# Fitting an antibody to the biofilm growth-associated repressor

A glutamate sits at the end of a helix in the biofilm growth-associated repressor, its charged side chain right beside a greasy valine. Around it, helices, loops and strands form the target site for the antibody Fv examined here.

Target sequence: MVNEMRDDTRPHMTREDMEKRANEVANLLKTLSHPVRLMLVCTLVEGEFSVGELEQQIGIGQPTLSQQLGVLRESGIVETRRNIKQIFYRLTEAKAAQLVNALYTIFCAQEKQA

Starting antibody: VH: QVQLQQSGPRLVRPSQTLSLTCAISGDSIDDDLNFWSWIRQSPSRGLEWLGRTFYYLLGRNDYAVSVKSRITVNPDTSRNQFTLQLNSVTPEDTALYYCARSNYIPRDNTFDYWGQGTLVTVSS VL: QSALTQPASVSGSPGQSITISCTGTSSDVGDLRPVSWYQQHPDKAPKVLLYDDSERPSGVSSRFSGSKSGNTASLTISGLQAEDQADYHCSSRVPGLVAVFGGGTKLTVL

The predicted pose of the binder on its target:
């Protein structure tokens, strides 16, 4: 009787599924592991910005700003909208914004000693 | 289903404080994807955004310059609601007041749920 | 001094198409930011019709369409019906503000 029953009460996620999810999370963390990209995500949560507006908001000039925006775009975190003379950026990946919020809460909620 | 239910007095005397409440059901005020605004409407000014509160990045309030010195928007997570306080009102503050939700990405300027409206008259 | 200008009124007959414009400040060369549109029946709160210039929320009829060219956004209502008689508001973002609204357009269905 005991040998004929198999009891597997653990959650059913294959090791392949776990590895795929871990890789997805790791890639997101890698994409966000840059000070300028963190500042860009924090800024872009307020809405769509032109490149010039981003330069003013975060104080980072060219070509660095465009390089870091390019990384975010290639990873699918932001998208662009083009008009005749300007390029605008907006966030498209809510998970990136949510992760930055969690990090901000962890690091910035603590009061500093006076 | 998200619903916004407004409450508060309909008549306020000049120089007093206008105070309105917006109760939220079907959503949480501390959801980090949502922004909670007050908007008013009058025949002479149309729709006018007044201010908002939200919890993203440890929370913030933003106020329209026209009312910034007199306005406060206060969230209350324990009651899942937010309030408008507008100090030192005059008859020019007579309007139909709405609360509204807006979404985070990419629709941060899109108000997808509105309260029923509260007509506030400022008169002696 | 609204940053967004709409016609005060438009009218049309059942079955026709009508277009309501929403124009940013006339002297600006730059693009109007993404526009949302709201329908407001008498004694009712506004209801979102379009966002991001042309996107329809779930439950909004495909008779409502939007476009934007340069500094002017347009709401087009095709197959006009009596229930479309309402006020229509556009909204967009300007730097430093969450939202600005146009003055509104009263649509009369003849």
């Amino acid at each position: 009787m005991v040998n004929e029953m198999r009891d597997d009460t653990r959650p059913h996620m294959t090791r392949e599924d776990m590895e795929k999810r871990a890789n997805e999370v790791a890639n997101l963390l890698k994409t966000l592991s840059h000070p300028v990209r963190l500042m860009l995500v924090c800024t872009l949560v307020e809405g769509e910005f032109s490149v010039g507006e981003l330069e003013q908001q975060i104080g980072i000039g060219q070509p660095t700003l465009s390089q870091q925006l390019g990384v975010l775009r290639e990873s699918g975190i932001v998208e662009t909208r083009r008009n005749i003379k300007q390029i605008f950026y907006r966030l498209t990946e809510a998970k990136a914004a949510q992760l930055v919020n969690a990090l901000y809460t962890i690091f910035c909620a603590q009061e500093k000693q006076a | 289903q998200v619903q916004l239910q407004q409450s508060g007095p309909r008549l306020v005397r000049p120089s007093q404080t206008l105070s309105l409440t917006c109760a939220i059901s079907g959503d949480s005020i501390d959801d980090d994807l949502n922004f909670w605004s007050w908007i008013r409407q009058s025949p002479s000014r149309g729709l006018e955004w007044l201010g908002r509160t939200f919890y993203y990045l440890l929370g913030r309030n933003d106020y329209a310059v026209s009312v910034k010195s007199r306005i406060t928007v206060n969230p209350d997570t324990s009651r899942n609601q937010f309030t408008l306080q507008l100090n030192s009102v005059t008859p020019e503050d007579t309007a139909l007041y709405y609360c509204a939700r807006s979404n985070y990405i990419p629709r941060d300027n899109t108000f997808d749920y509105w309260g029923q409206g509260t007509l506030v008259t400022v008169s002696s | 001094q609204s940053a967004l200008t709409q016609p005060a009124s438009v009218s049309g007959s059942p079955g026709q198409s009508i277009t309501i414009s929403c124009t940013g400040t006339s002297s600006d060369v730059g693009d109007l930011r993404p526009v949302s549109w709201y329908q407001q029946h008498p004694d009712k709160a506004p209801k979102v019709l379009l966002y991001d210039d042309s996107e329809r929320p779930s439950g909004v009829s495909s008779r409502f369409s939007g476009s934007k060219s340069g500094n002017t956004a347009s709401l087009t209502i095709s197959g006009l019906q009596a229930e479309d008689q309402a006020d229509y508001h556009c909204s967009s973002r300007v730097p430093g503000l969450v939202a600005v609204f146009g003055g509104g357009t009263k649509l009369t269905v003849l």

Every structure and ranking here comes from prediction, with no binding measured. Heavy-chain residues carry the prefix H:, light-chain residues L:, and target residues no prefix. Numbering is sequential along each chain.

In the starting model, that glutamate, E46, forms a salt bridge with H:R60 in CDR-H2. The same loop lays H:Y56, H:L57 and H:L58 along the target helix spanning A97 to A109. CDR-H3 reaches V45 and L91, while the light chain meets a polar patch that includes E53, N83 and R90. Each mutant is built from, and compared with, the best design so far.

## 1. What does H:L57->M + H:L58->I do to CDR-H2?

Result: The mutant underperforms the starting design in silico and is set aside.

H:L57 originally rests against C42 and the target's Y104, with its backbone hydrogen-bonded to N101. H:L58 covers Y104, T105, C108 and A109. Both replacements are hydrophobic, so shape may matter here, but the mutant cannot be placed reliably enough to check.

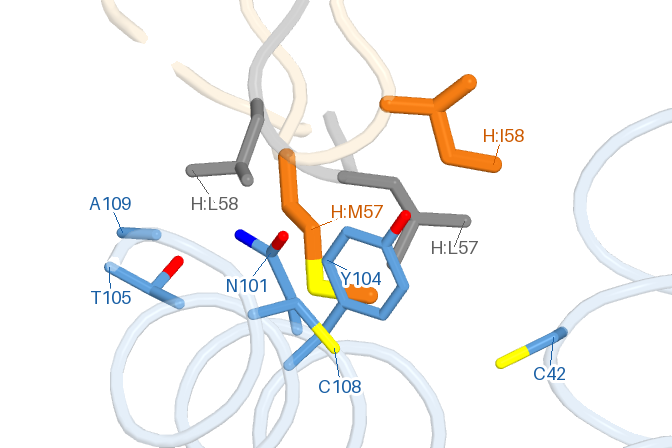
H:L57->M + H:L58->I is overlaid on the earlier pose, with old side chains in gray, new ones in orange and target residues, including C42, Y104 and C108, in blue. Here and below, any dashes link polar atoms that lie close in one sampled model; the text goes by what most predictions agree on, which may be fewer bonds.

## 2. How does H:Y56->F + H:L58->F fare?

Result: It ranks lower than the starting design.

H:Y56 touches V45, A97 and N101 and hydrogen-bonds to the A97 backbone. Phenylalanine removes its hydroxyl, while the second mutation puts a broad ring where leucine met the helix. With no dependable model of the new complex, neither change can be singled out.

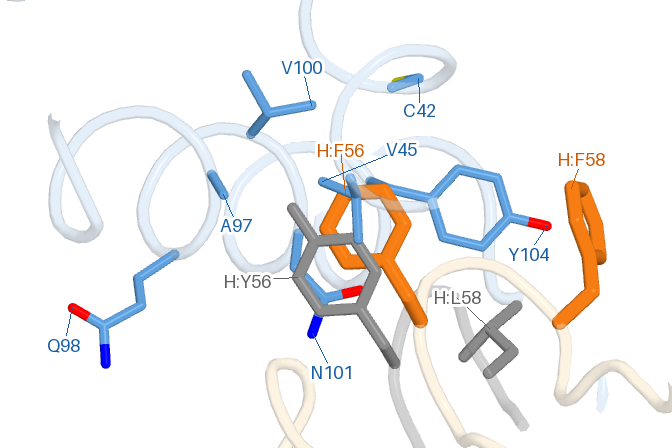
H:Y56->F + H:L58->F is shown with target residues V45, A97, N101 and Y104.

## 3. What happens with H:L57->E + L:D31->Y?

Result: This pair underperforms in silico, so the starting design stays.

Glutamate brings a charge to the spot beside C42 and Y104, where shedding water could be costly. In CDR-L1, tyrosine replaces an aspartate that hydrogen-bonds to N83. The mutant's pose is uncertain, leaving its contacts unknown.

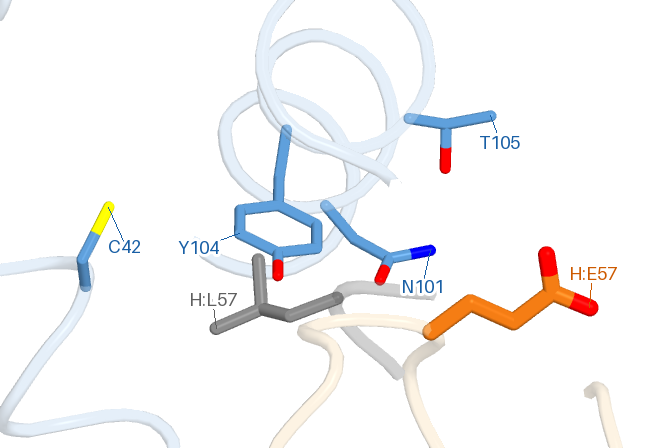
H:L57->E appears among target residues C42, N101, Y104 and T105.

## 4. Where does H:Y56->F + L:V29->G rank?

Result: It ranks higher and becomes the best design so far.

H:F56 still leans on V45 and N101, but loses both the packing and the hydrogen bond at A97. Position L:29 in CDR-L1 has no lasting target contact before or after, and H:D108 now approaches the similarly charged E48. These contacts do not explain the gain, though glycine might let CDR-L1 settle differently.

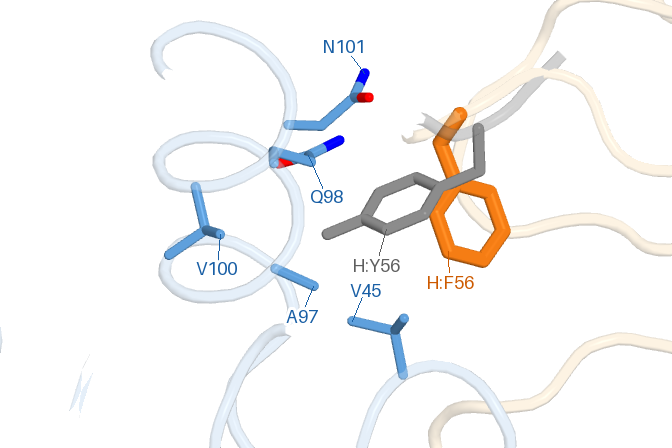
H:Y56->F is drawn beside target residues V45, A97 and N101.

## 5. What is the effect of H:P106->G + L:D52->H?

Result: The ranking is essentially unchanged, and neither mutation is kept.

In CDR-H3, glycine grazes R90 and L91, whereas proline had no consistent contact. In CDR-L2, histidine reduces a salt bridge with R90 to a glancing touch. Elsewhere, H:F54 gains packing against E46 and H:Y104 against A97, while L:R33 nears the positive R81. Gains and losses may simply cancel.

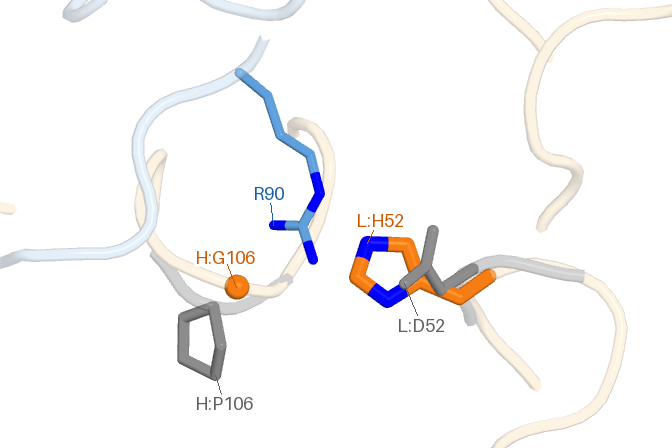
H:P106->G + L:D52->H is shown with target residue R90.

## 6. How does H:F56->V + H:I105->F compare?

Result: It outperforms the best design so far by a wide margin in silico, and both mutations carry forward.

In CDR-H3, H:I105 touched L91 and A94. Phenylalanine spreads across L91, T92, E93 and A94, suggesting that a flat ring suits this stretch. H:V56, meanwhile, makes no persistent contact.

Nearby, H:R52 gains a hydrogen bond to the E46 backbone, H:F54 settles against E46, and the H:Y104 backbone bonds to R90. The H:D108 approach to E48 disappears, as do contacts from H:L33 to Q98 and H:L58 to C108. The ring is a plausible contributor, but the gain belongs to the pair.

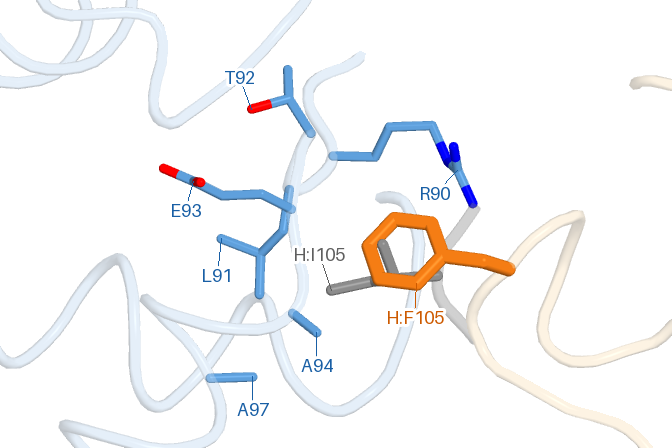
H:I105->F appears alongside target residues L91, T92, E93 and A94.

## 7. What follows from H:F54->I + H:R60->K?

Result: The mutant ranks far lower and is dropped.

Both CDR-H2 positions still press against E46, and lysine preserves the salt bridge. Farther away, H:L33 loses A94 and H:F105 loses E93, while H:D108 picks up G47. Such modest changes hardly explain so large a fall. Perhaps the flat groups of phenylalanine and arginine fit around E46 in a way their replacements cannot.

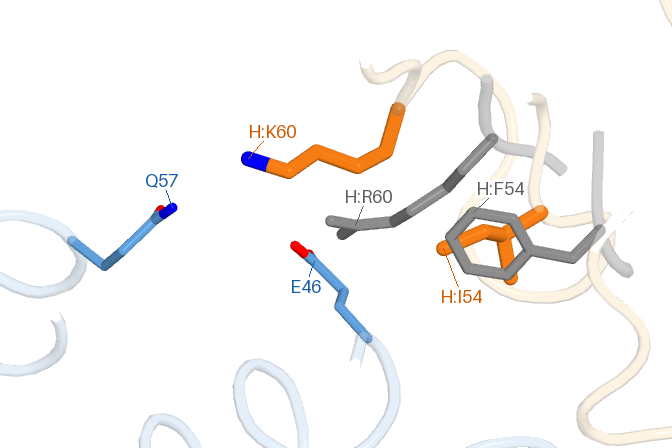
H:F54->I + H:R60->K is drawn with target residues E46 and Q57.

## 8. What does H:Y104->V + H:F105->I do to CDR-H3?

Result: This combination underperforms heavily in silico.

H:Y104 nestles against L44, V45, G47 and L91. It hydrogen-bonds to the backbones of L44, G47 and L91, and its own backbone bonds to R90. Valine retains only the V45 contact, and isoleucine at H:105 gives up E93.

The antibody also shifts, losing the H:R107 salt bridge to E48 and gaining one from L:D52 to R90. The aromatic pair probably helps seat the whole loop.

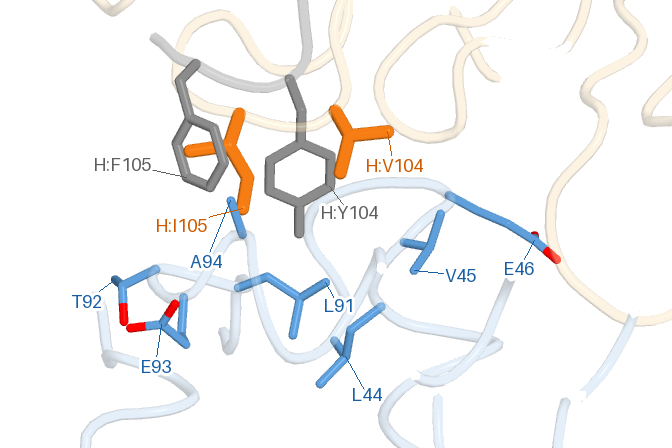
H:Y104->V + H:F105->I is shown with target residues L44, V45, L91 and E93.

## 9. Where does H:F35->L + L:R93->I land?

Result: It ranks far lower than the best design so far, which remains mutant 6.

H:F35 in CDR-H1 lies against E46, which L:R93 in CDR-L3 only brushes. Removing a ring and a positive charge could disturb that glutamate's surroundings, although no trustworthy pose emerges to show how.

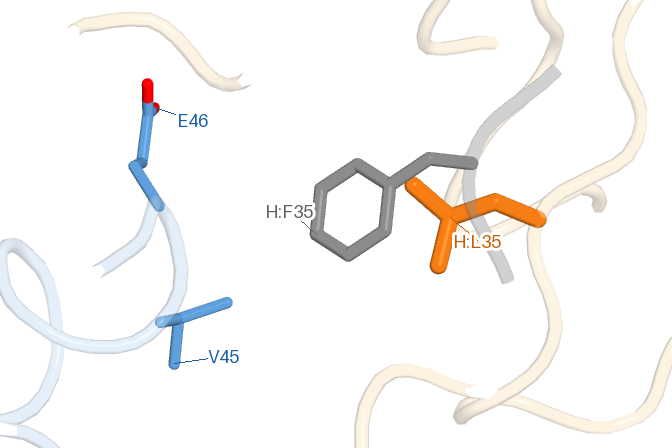
H:F35->L appears next to target residues V45 and E46.

## 10. How does H:Y104->A + L:R33->K perform?

Result: The pair underperforms mutant 6 sharply in silico.

Alanine is too short to span the surface that H:Y104 covers, and it has no hydroxyl. In CDR-L1, L:R33 pairs with E53 and rests on F88; lysine keeps the charge but lacks arginine's flat end. Either loss could matter, and the predicted complex is too uncertain to separate them.

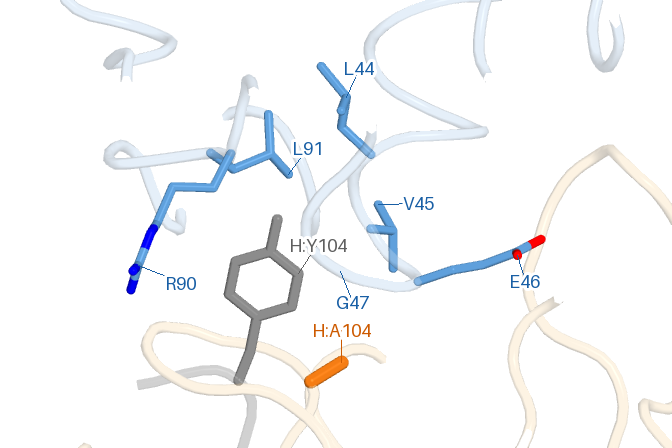
H:Y104->A is drawn among target residues L44, V45, G47, R90 and L91.

## 11. What comes of H:D30->S + H:V56->Y?

Result: The mutant outperforms mutant 6 in silico and takes over as the best design so far.

Tyrosine, the starting residue at H:56, reaches A97, Q98 and N101 where valine had no steady partner. H:L33 also gains A97, and H:L58 gains K112. Fuller coverage of this helix is a reasonable explanation. Position H:30 in CDR-H1 has no regular target contact in either form, though removing its charge could contribute indirectly.

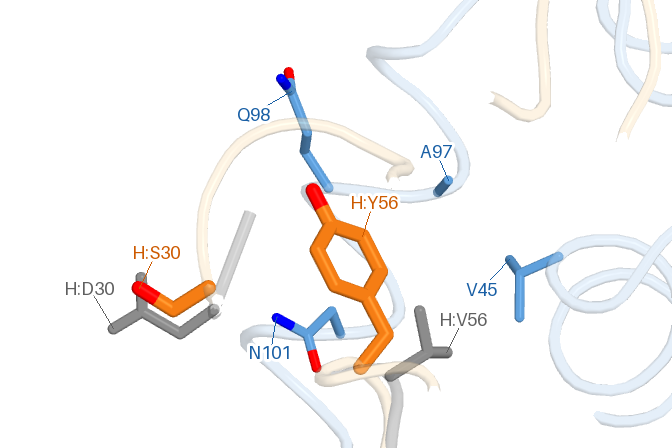
H:D30->S + H:V56->Y is shown with target residues V45, A97, Q98 and N101.

## 12. What happens with H:L57->E + L:R33->H?

Result: Against mutant 11, it ranks far lower.

H:E57 keeps the backbone hydrogen bond to N101 and still touches the target's Y104, but loses C42. L:H33 stays on F88 without the E53 salt bridge, and H:L58 trades K112 for V45. Placing a charge in a greasy spot and breaking a charge pair are both plausible costs.

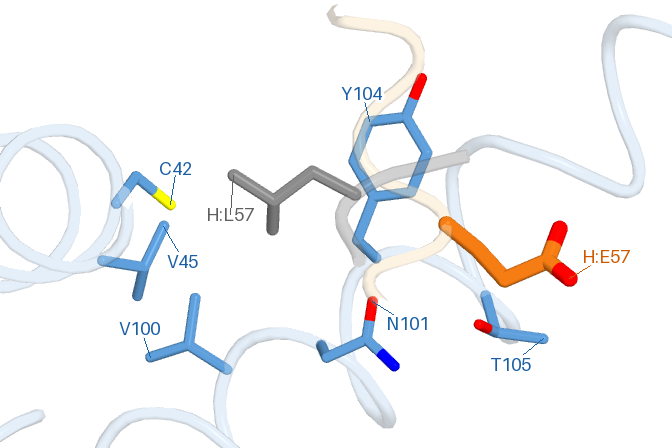
H:L57->E appears with target residues C42, V45, N101 and Y104.

## 13. How does H:Y56->F + H:L58->F fare in this background?

Result: It underperforms greatly in silico, leaving mutant 11 in place.

The mutations alter residues that line the helix from A97 to K112, and the new complex has no reliable pose. Because H:F56 was tolerated in mutant 4, suspicion falls on the bulkier H:F58. That remains an inference, since the backgrounds differ.

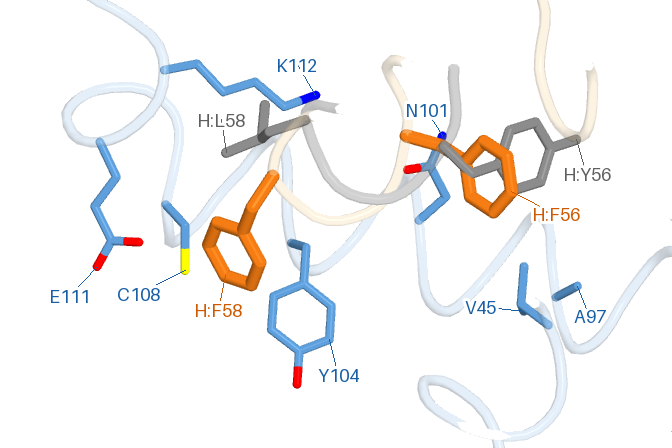
H:Y56->F + H:L58->F is drawn with target residues A97, N101, Y104, C108 and K112.

## 14. What is the effect of H:L57->F + H:D108->N?

Result: This mutant ranks far lower and is not kept.

H:F57 retains leucine's contacts and adds packing against V45, V100 and N101. However, H:Y56 loses A97, and H:Y104 loses its L44 packing and its hydrogen bond to G47. In CDR-H3, H:N108 merely swaps faint contacts with E46 and G47 for one with E48. The larger ring may win its extra surface by displacing other interface residues, though its effect is not isolated.

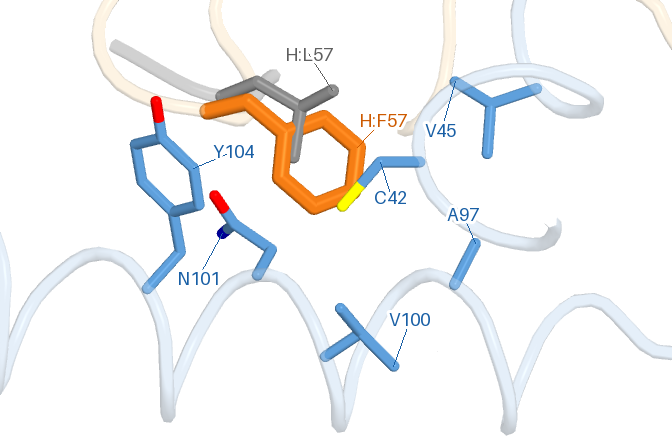
H:L57->F is shown among target residues C42, V45, V100, N101 and Y104.

## What does this target want from a binder?

The best design overall is mutant 11, which ranks far higher than the start in silico. Its net mutations are H:D30->S + H:I105->F + L:V29->G, and its interface is predicted with confidence.

Final antibody: VH: QVQLQQSGPRLVRPSQTLSLTCAISGDSISDDLNFWSWIRQSPSRGLEWLGRTFYYLLGRNDYAVSVKSRITVNPDTSRNQFTLQLNSVTPEDTALYYCARSNYFPRDNTFDYWGQGTLVTVSS VL: QSALTQPASVSGSPGQSITISCTGTSSDGGDLRPVSWYQQHPDKAPKVLLYDDSERPSGVSSRFSGSKSGNTASLTISGLQAEDQADYHCSSRVPGLVAVFGGGTKLTVL

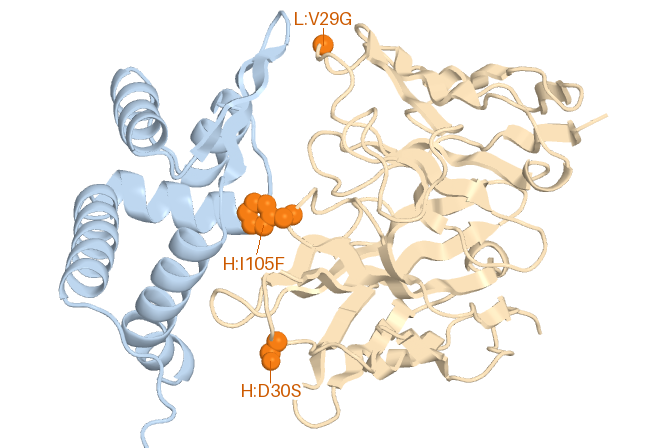
The whole final complex shows the target in pale blue and the antibody in pale orange, with side chains that differ from the start as orange spheres.

The predictions favor an aromatic pair in CDR-H3: tyrosine at H:104 to combine packing with hydrogen bonds to the target backbone, and phenylalanine at H:105 to cover L91 through A94. Along the helix from A97 to K112, they favor leucines at H:57 and H:58. Position H:56 is more forgiving, with tyrosine in the best design.

Around E46, the preferred model places the rings of H:F35 and H:F54, a hydrogen bond from H:R52 and a salt bridge from H:R60. On the light chain, L:R33 offers a charge to E53 and a flat surface to F88.

Since the mutations come in pairs, the cautions for individual positions are tentative. The predictions argue against shrinking the CDR-H3 aromatics, putting a negative charge at H:57, reshaping either CDR-H2 leucine, or assuming that lysine can stand in for arginine. They also suggest checking the neighbors of any enlarged side chain, because contacts gained at one position can come with losses at others.